Engineer: Which part of the target does this binder cover? The target is a sulfite oxidase-like oxidoreductase from Halanaeroarchaeum, possibly a single domain of it. Its sequence: MTESVADRFEIPNPITVVGDRTLRLDDTVRTLPVTTRSAEVVCASGNRYSAEWTGISGETLCEIGTAPPETTHLLVESRDGYRMAVSIADGLAGVLAFQKDGRPIGENAPYSNRFVAPGVEGARDVKGVSRIEFHALDPGTDPERLEQVEPDDDRFEAER
The binder is a minibinder of 81 residues. Its starting sequence: NLLEELLPAIREALEEFESASSEEEEARVRKFFRRLLRALDEAIESGDPEAKKLFREAFEAYLKIMKEFRKRREKREAKKQ

Here is the predicted structure of the unmutated complex.
Amino acid sequence: MTESVADRFEIPNPITVVGDRTLRLDDTVRTLPVTTRSAEVVCASGNRYSAEWTGISGETLCEIGTAPPETTHLLVESRDGYRMAVSIADGLAGVLAFQKDGRPIGENAPYSNRFVAPGVEGARDVKGVSRIEFHALDPGTDPERLEQVEPDDDRFEAER
Amino acid sequence: NLLEELLPAIREALEEFESASSEEEEARVRKFFRRLLRALDEAIESGDPEAKKLFREAFEAYLKIMKEFRKRREKREAKKQ
């Protein structure tokens, strides 16, 4: 069942999606389909919780973002510079979520969105996404070389 | 071989793609391709020498299919106005 962004949520902080072309996700792209997926998040503390995450699916991001066919990874970047690499297979199963359990993420967090994918490490469930890039890594390239890890920001983690 | 085993299911999915006219029909096609791509990714990790090429081809086809489904959805939404 496909609903559109216009029916469900706002995009208050624009997100840049970089493929063959660059796209800006903001309130001007209100016709995109909405997806809800259940996923478990493993916090930095080791605590676990599951929720229903509603937003723009990884499949939709690849399509509208003009992902090149040779893409092997998504590089998901927070507005504070935190960056994580997610395999394209894991990314396709993910959601760039704007709602958690039917409620806007921004109601209880200092960020309005989160990228969540089942089966990935919790560090790769990036909060406050501002940029998503599609990368074609050569065989043998360690995708962690593209990542940037900052010390945990306790403000993001306090909402647990 | 892997391609021969998958071809009948792939043909069925492509036929469904050609005729899909509802959100439910489109969702079945998307689910098939997601499962196919996951299986190919697992084959790549296990060292299958053909899996990487097959993954790239399947992903390219999937992107074209997703683009077409978005166009069909936009036409349906425009007719509601």

Analyst: It covers a patch with a greasy center and a charged rim. On the target, Cys62, Ile88 and Leu92 supply much of the nonpolar surface, with Pro69 beside them in a loop. Glu59, Glu63 and Asp90 supply negative charge, and Thr2 lies in a loop near the chain's start. The binder meets this patch with its second and third helices. Phe59 reaches the greasy center, Arg34 pairs with target Glu59, Arg38 with Asp90, and Arg70 with Glu63. Everything here, structures and outcomes alike, is computed; no laboratory measurement stands behind it.

Engineer: Start with helix 2. Binder Leu37 only grazes target Leu92. What happens with Leu37 to Met?

Analyst: This variant underperforms the starting design in silico. The old contact is slight, and the model does not place the methionine reliably, so the contacts don't explain the loss. Both side chains are nonpolar and similar in size, so a small change is not automatically a neutral one. The starting design remains the best design so far.

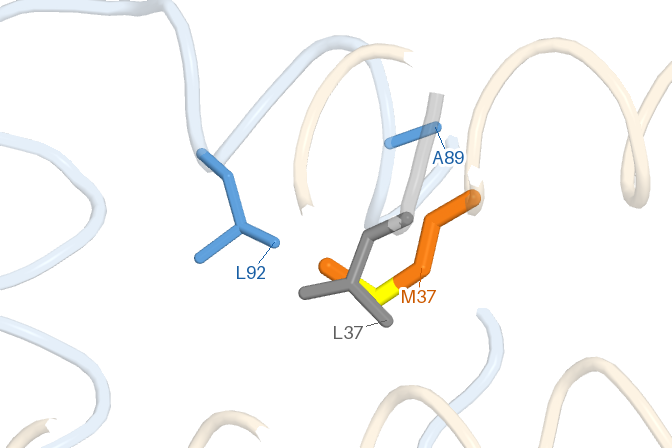
Close-up of Leu37 to Met, with the old side chain in gray, the new one in orange and target residues Ala89 and Leu92 in blue. Only one of the repeated predictions is pictured each time, with dashes for its possible hydrogen bonds; the text counts only contacts that most of the models share.

Engineer: Next is helix 3, where Phe59 sits against target Cys62, Pro69, Ile88 and Leu92. Try Phe59 to Ser.

Analyst: The replacement is expected to reduce affinity, and it is not kept. Phenylalanine covers four target residues with a large nonpolar ring. Serine is small and polar, so it probably leaves that greasy surface poorly filled, though its own predicted position is uncertain.

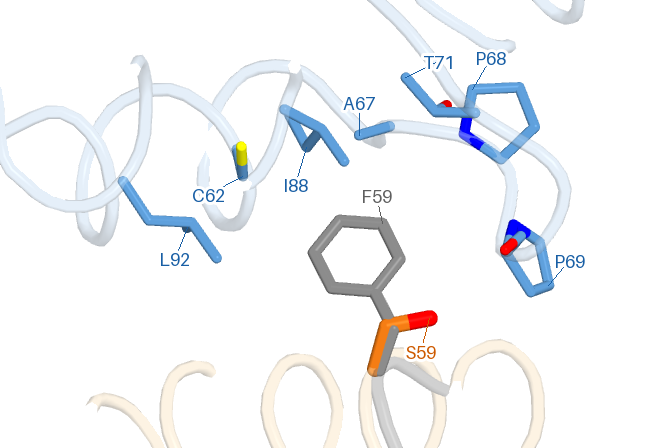
Close-up of Phe59 to Ser, laid onto the earlier design's pose, near target residues Cys62, Pro69, Ile88 and Leu92.

Engineer: Then keep the ring: Phe59 to Tyr, together with Lys52 to Gln. Lys52 is also on helix 3 and just reaches target Pro139.

Analyst: The pair underperforms in silico, so the starting design still leads. Tyrosine keeps the aromatic ring but adds a polar hydroxyl, which may suit this nonpolar pocket poorly. Neither new side chain is placed with confidence, and with two replacements made at once, the loss can't be assigned to either.

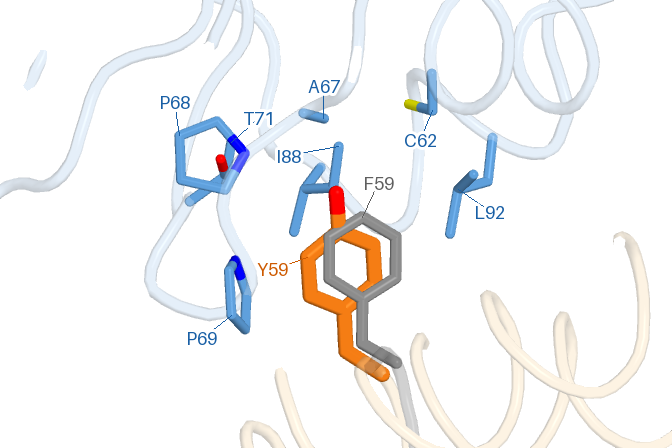
Close-up of Phe59 to Tyr, near target residues Cys62, Pro69, Ile88 and Leu92.

Engineer: One turn along helix 3, Leu63 touches target Cys62. Does a larger side chain help, Leu63 to Phe?

Analyst: No, this variant is expected to reduce affinity and is set aside. Leucine already makes a nonpolar contact with Cys62. Phenylalanine is bulkier and may not fit the same space, but the model gives no dependable position for it, so that remains an inference.

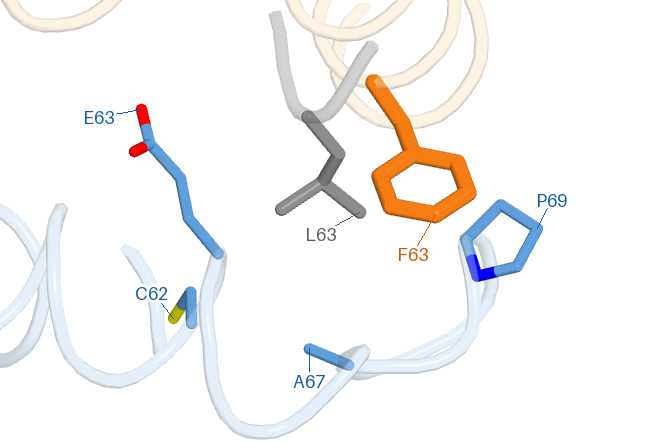
Close-up of Leu63 to Phe, near target residues Cys62, Glu63 and Pro69.

Engineer: Now a helix 3 position without a steady target contact: Ala61 to Ile.

Analyst: It outperforms the starting design in silico by a wide margin and becomes the best design so far. Ile61 itself still has no steady contact with the target. The differences appear nearby: binder Arg30 now forms a salt bridge with target Glu59, and binder Leu63 now also rests on Glu63. Isoleucine is larger and more nonpolar than alanine, so it may steady the binder itself, but the contacts can't confirm that.

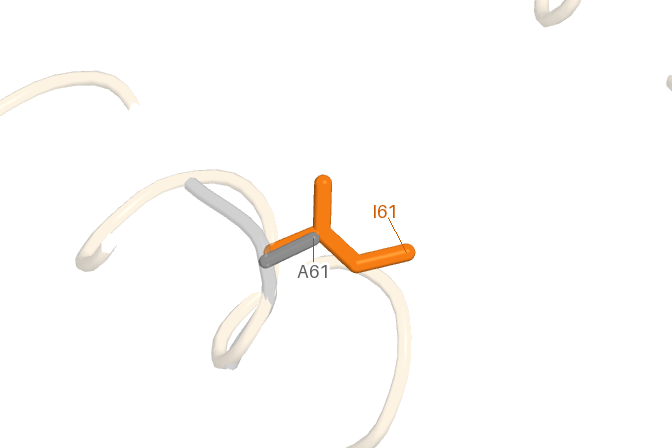
Close-up of Ala61 to Ile, with no target residue close enough to be drawn.

Engineer: From that design, take two replacements: Ser21 to Pro, in a loop without a steady target contact, and Glu60 to Ser, on helix 3 against target Pro69.

Analyst: Together they are expected to reduce affinity greatly, and neither is carried forward. Proline restricts the backbone, which could disturb the loop, while serine is shorter than glutamate and uncharged. The model settles on no clear position for either, so this variant alone can't say which replacement matters.

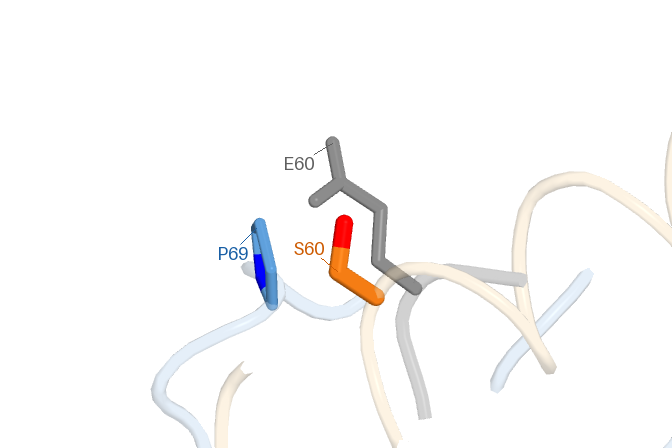
Close-up of Glu60 to Ser, near target residue Pro69.

Engineer: Separate them, then. What does Glu60 to Ser do alone?

Analyst: It is nearly level with the best design so far in silico, which stays in place. Both glutamate and serine rest against target Pro69, a contact that doesn't appear to need a negative charge. Since this replacement is tolerated alone, the large loss in the pair probably depends on Ser21 to Pro, either by itself or in combination.

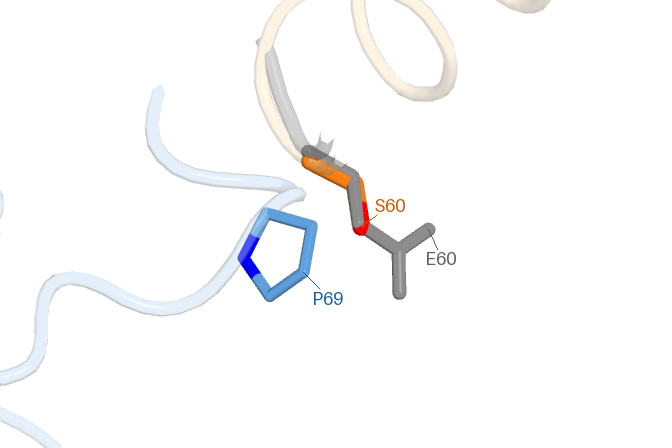
Close-up of Glu60 to Ser as a single replacement, near target residue Pro69.

Engineer: Next, three together: Arg30 to Ala on helix 2, and Leu63 to Asn and Arg73 to Ser on helix 3. Arg30 pairs with target Glu59, Leu63 covers Cys62 and Glu63, and Arg73 lies against Thr2 and Pro33.

Analyst: This variant underperforms by a wide margin in silico and is dropped. Alanine can't replace arginine's positive charge opposite Glu59, asparagine is more polar than leucine, and serine is much smaller than arginine. Any of these could contribute. The predicted positions of all three are uncertain, and the shares can't be separated.

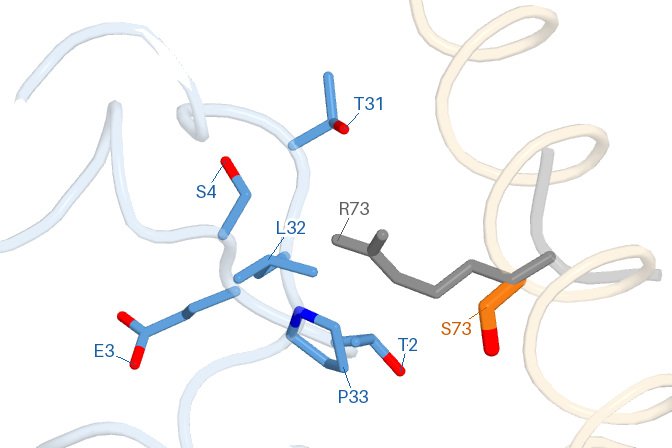
Close-up of Arg73 to Ser, laid onto the earlier design's pose, near target residues Thr2 and Pro33.

Engineer: Return to Phe59, which in the best design so far also touches target Ala67. Does a nonpolar side chain without a ring work, Phe59 to Ile?

Analyst: It is expected to reduce affinity greatly, so phenylalanine stays. Isoleucine is nonpolar, but smaller and not aromatic. That suggests greasiness alone is not enough against Cys62, Ala67, Pro69, Ile88 and Leu92, although the isoleucine's own contacts can't be read with confidence.

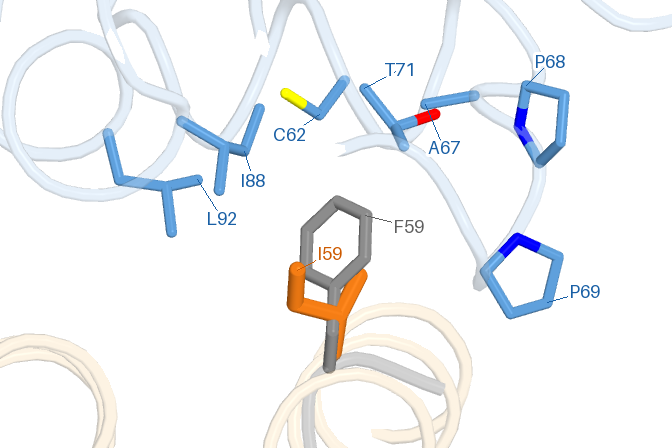
Close-up of Phe59 to Ile, laid onto the earlier design's pose, near target residues Cys62, Pro69, Ile88 and Leu92.

Engineer: Another triple: Arg30 to Lys, Tyr62 to His and Leu63 to Thr. Tyr62, on helix 3, both hydrogen-bonds to target Glu59 and rests against it.

Analyst: In silico, the triple falls far short of the best design so far, which is unchanged. Lys30 keeps a positive charge but only brushes Glu59, without the salt bridge. His62 still touches Glu59 but loses the hydrogen bond, and Thr63 keeps Glu63 but loses Cys62. A new contact between binder Arg34 and target Ala93 doesn't make up for this. Weaker contacts at all three positions fit the result, without showing which counts most.

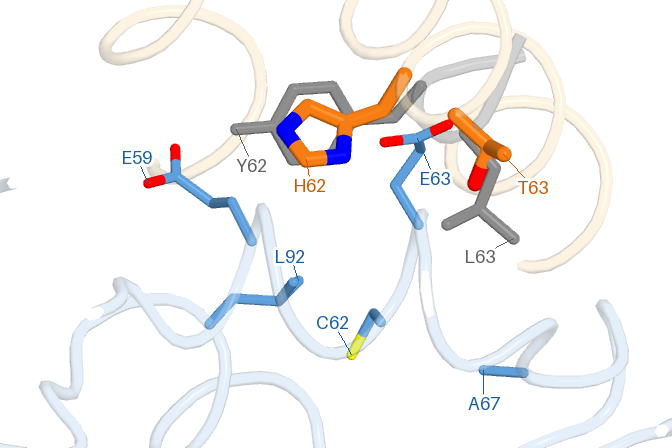
Close-up of Tyr62 to His and Leu63 to Thr, near target residues Glu59, Cys62 and Glu63.

Engineer: What about Glu23 to Asp with Phe55 to Met and Phe59 to Met? Glu23, on helix 2, hydrogen-bonds to target Thr2; Phe55, on helix 3, covers Ile88.

Analyst: The combination is expected to reduce affinity greatly and is not kept. Aspartate retains the charge but is shorter, while methionine is nonpolar but lacks a ring. Losing two aromatic side chains near Ile88 may matter, yet none of the three new side chains has a trustworthy position, and the blame can't be divided.

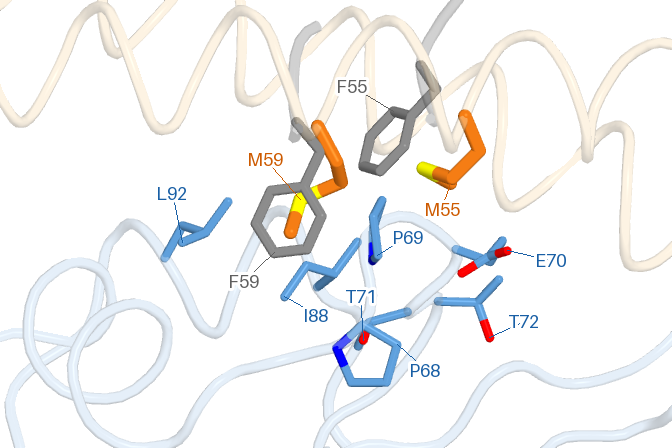
Close-up of Phe59 to Met and Phe55 to Met, near target residues Pro69, Ile88 and Leu92.

Engineer: Test position 23 alone, with Glu23 to Ser.

Analyst: This variant underperforms in silico, so glutamate remains. Serine makes only faint contact with target Met1 and Thr2, and the hydrogen bond to Thr2 is gone. Its shorter side chain probably reaches less well. A salt bridge gained between binder Arg56 and target Glu70 is not enough to offset the loss.

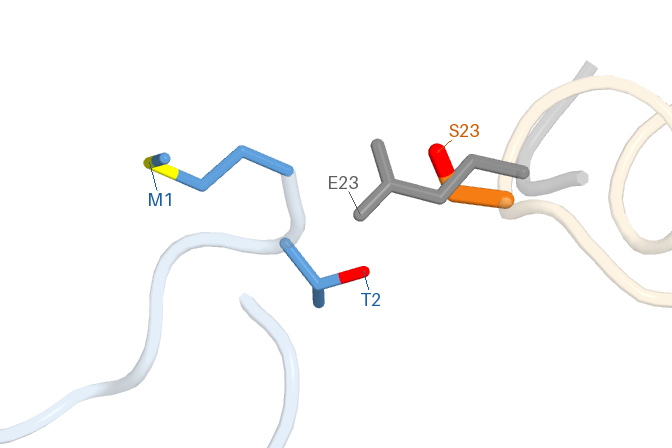
Close-up of Glu23 to Ser, near target residues Met1 and Thr2.

Engineer: Now Phe59 to Gly, paired with Lys52 to Arg. Lys52 lightly touches target Leu137, Asp138 and Pro139.

Analyst: Affinity is expected to drop greatly, and the pair is rejected. Glycine has no side chain to cover the greasy patch, and it can also loosen a helix. Arginine keeps lysine's positive charge, so the change at 52 looks milder, but the variant doesn't isolate either effect. Neither residue is confidently placed.

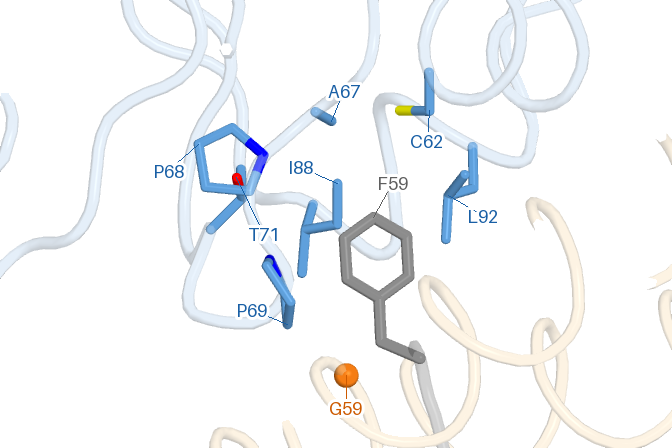
Close-up of Phe59 to Gly, near target residues Cys62, Pro69, Ile88 and Leu92.

Engineer: Farther along helix 3, combine Met66 to Leu, against target Glu59 and Glu63, with Arg73 to Val, against Thr2 and Pro33.

Analyst: The pair outperforms the earlier design in silico and becomes the best design so far. Leu66 keeps both of methionine's contacts. Val73 keeps Thr2 but not Pro33, binder Arg38 no longer rests against Asp90, and binder Glu77 now lies near the like-charged Asp7. The contact list therefore doesn't explain the gain, and credit can't be split between the two.

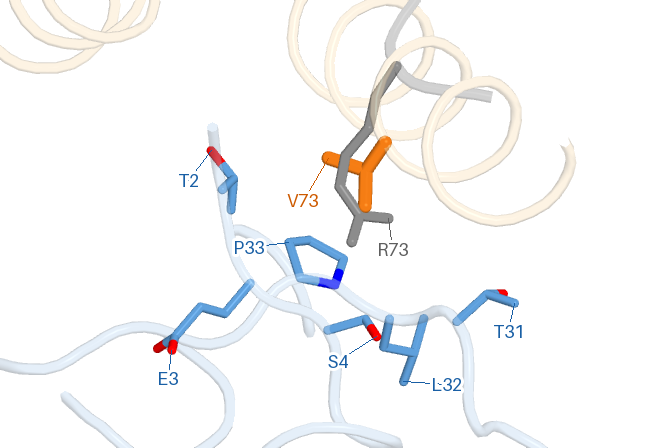
Close-up of Arg73 to Val, near target residues Thr2 and Pro33.

Engineer: Lys64, on helix 3, has no steady target contact. Try Lys64 to Gln.

Analyst: The prediction barely moves, and the best design so far is retained. Glutamine removes a positive charge but gains no steady contact. Elsewhere, a salt bridge between binder Lys52 and target Asp138 disappears, with no clear cost.

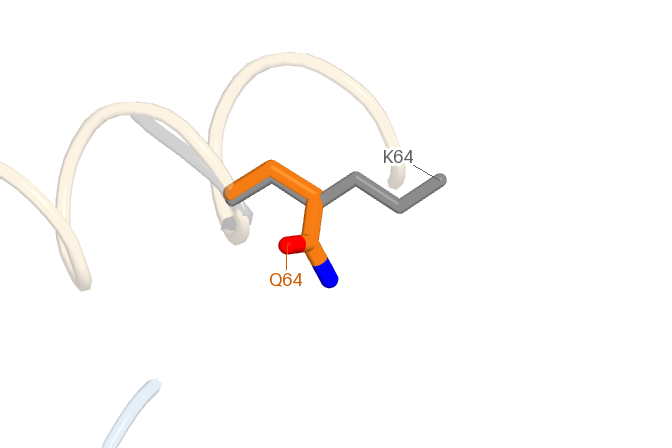
Close-up of Lys64 to Gln, with no target residue close enough to be drawn.

Engineer: Consider three positions away from the target: Glu18 to Arg on helix 1, and Ala27 to Glu and Glu45 to Asn on helix 2.

Analyst: Together they are expected to enhance affinity, and all three are carried forward in the new best design so far. None makes a steady target contact before or after. Binder Phe69 and Val73 now rest against target Pro33, while the Lys52 salt bridge with Asp138 is lost. The altered charges may affect the binder itself, but the contacts don't show how, or which replacement helps.

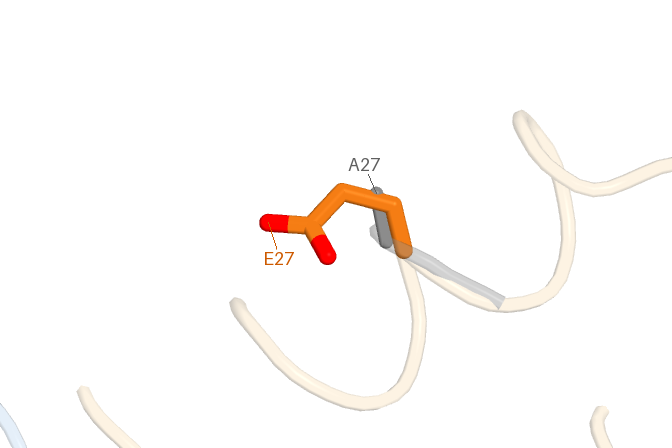
Close-up of Ala27 to Glu, with no target residue close enough to be drawn.

Engineer: Last, Asp41 to Gln, with Lys64 to Gln again. Asp41 is on helix 2, against target Ala89.

Analyst: The two designs come out about equal in silico, so the best design so far stands. Gln41 trades the Ala89 contact for faint touches on Thr72 and Ile88, and Gln64 still has no steady contact. The negative charge at 41 doesn't appear essential in this pairing.

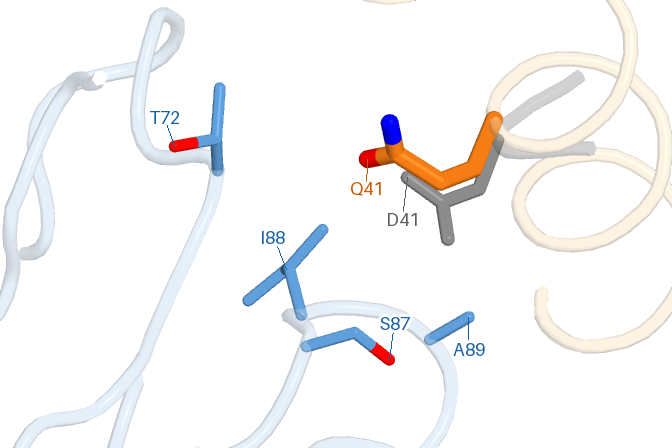
Close-up of Asp41 to Gln, near target residues Thr72, Ile88 and Ala89.

Engineer: So which design is best overall?

Analyst: The one carrying Glu18 to Arg, Ala27 to Glu, Glu45 to Asn, Ala61 to Ile, Met66 to Leu and Arg73 to Val. It is predicted to be far better than the start, with a confident modelled interface. Whether it binds in reality is unknown. Its sequence: NLLEELLPAIREALEEFRSASSEEEEERVRKFFRRLLRALDEAINSGDPEAKKLFREAFEIYLKILKEFRKRVEKREAKKQ

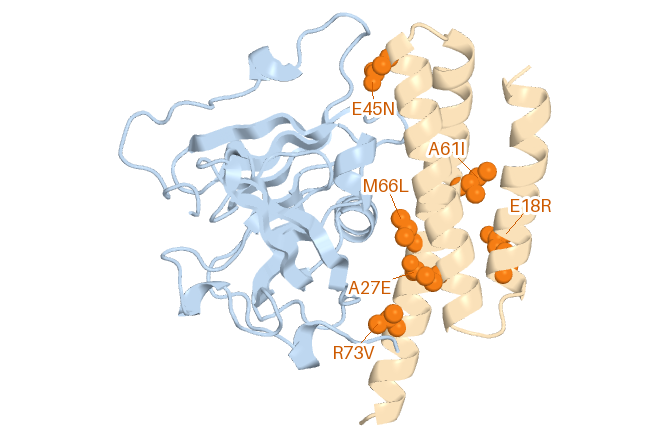
The whole final complex, with the target in pale blue, the binder in pale orange, and the side chains that differ from the start as orange spheres.

Engineer: What does this target want from a binder?

Analyst: The predictions favor a large, nonpolar aromatic side chain at 59, against Cys62, Pro69, Ile88 and Leu92. Serine and isoleucine lose there on their own, and tyrosine, methionine and glycine lose in combinations. Leucine suits 63: phenylalanine alone is worse, and variants with asparagine or threonine also fall, though alongside other replacements. Leucine at 37 is also favored over methionine, for reasons the contacts leave open.

Around that center, positive charge suits the target's acidic residues. Arg30 and Arg34 pair with Glu59, Arg38 with Asp90, and Arg70 with Glu63. Only Arg30 is tested here, always in combinations, so its own weight is uncertain. Glu23 is favored over serine for reaching Thr2. Near Thr2 and Pro33, valine at 73 is compatible with a gain, but its share is unresolved.

Positions 60 and 64 tolerate replacement, and 41 appears to as well. Yet distance from the target doesn't make a position unimportant: Ala61 to Ile brings a large predicted gain without a steady contact of its own. The predictions advise against shrinking or adding polarity to the side chain at 59, and suggest caution with proline at 21.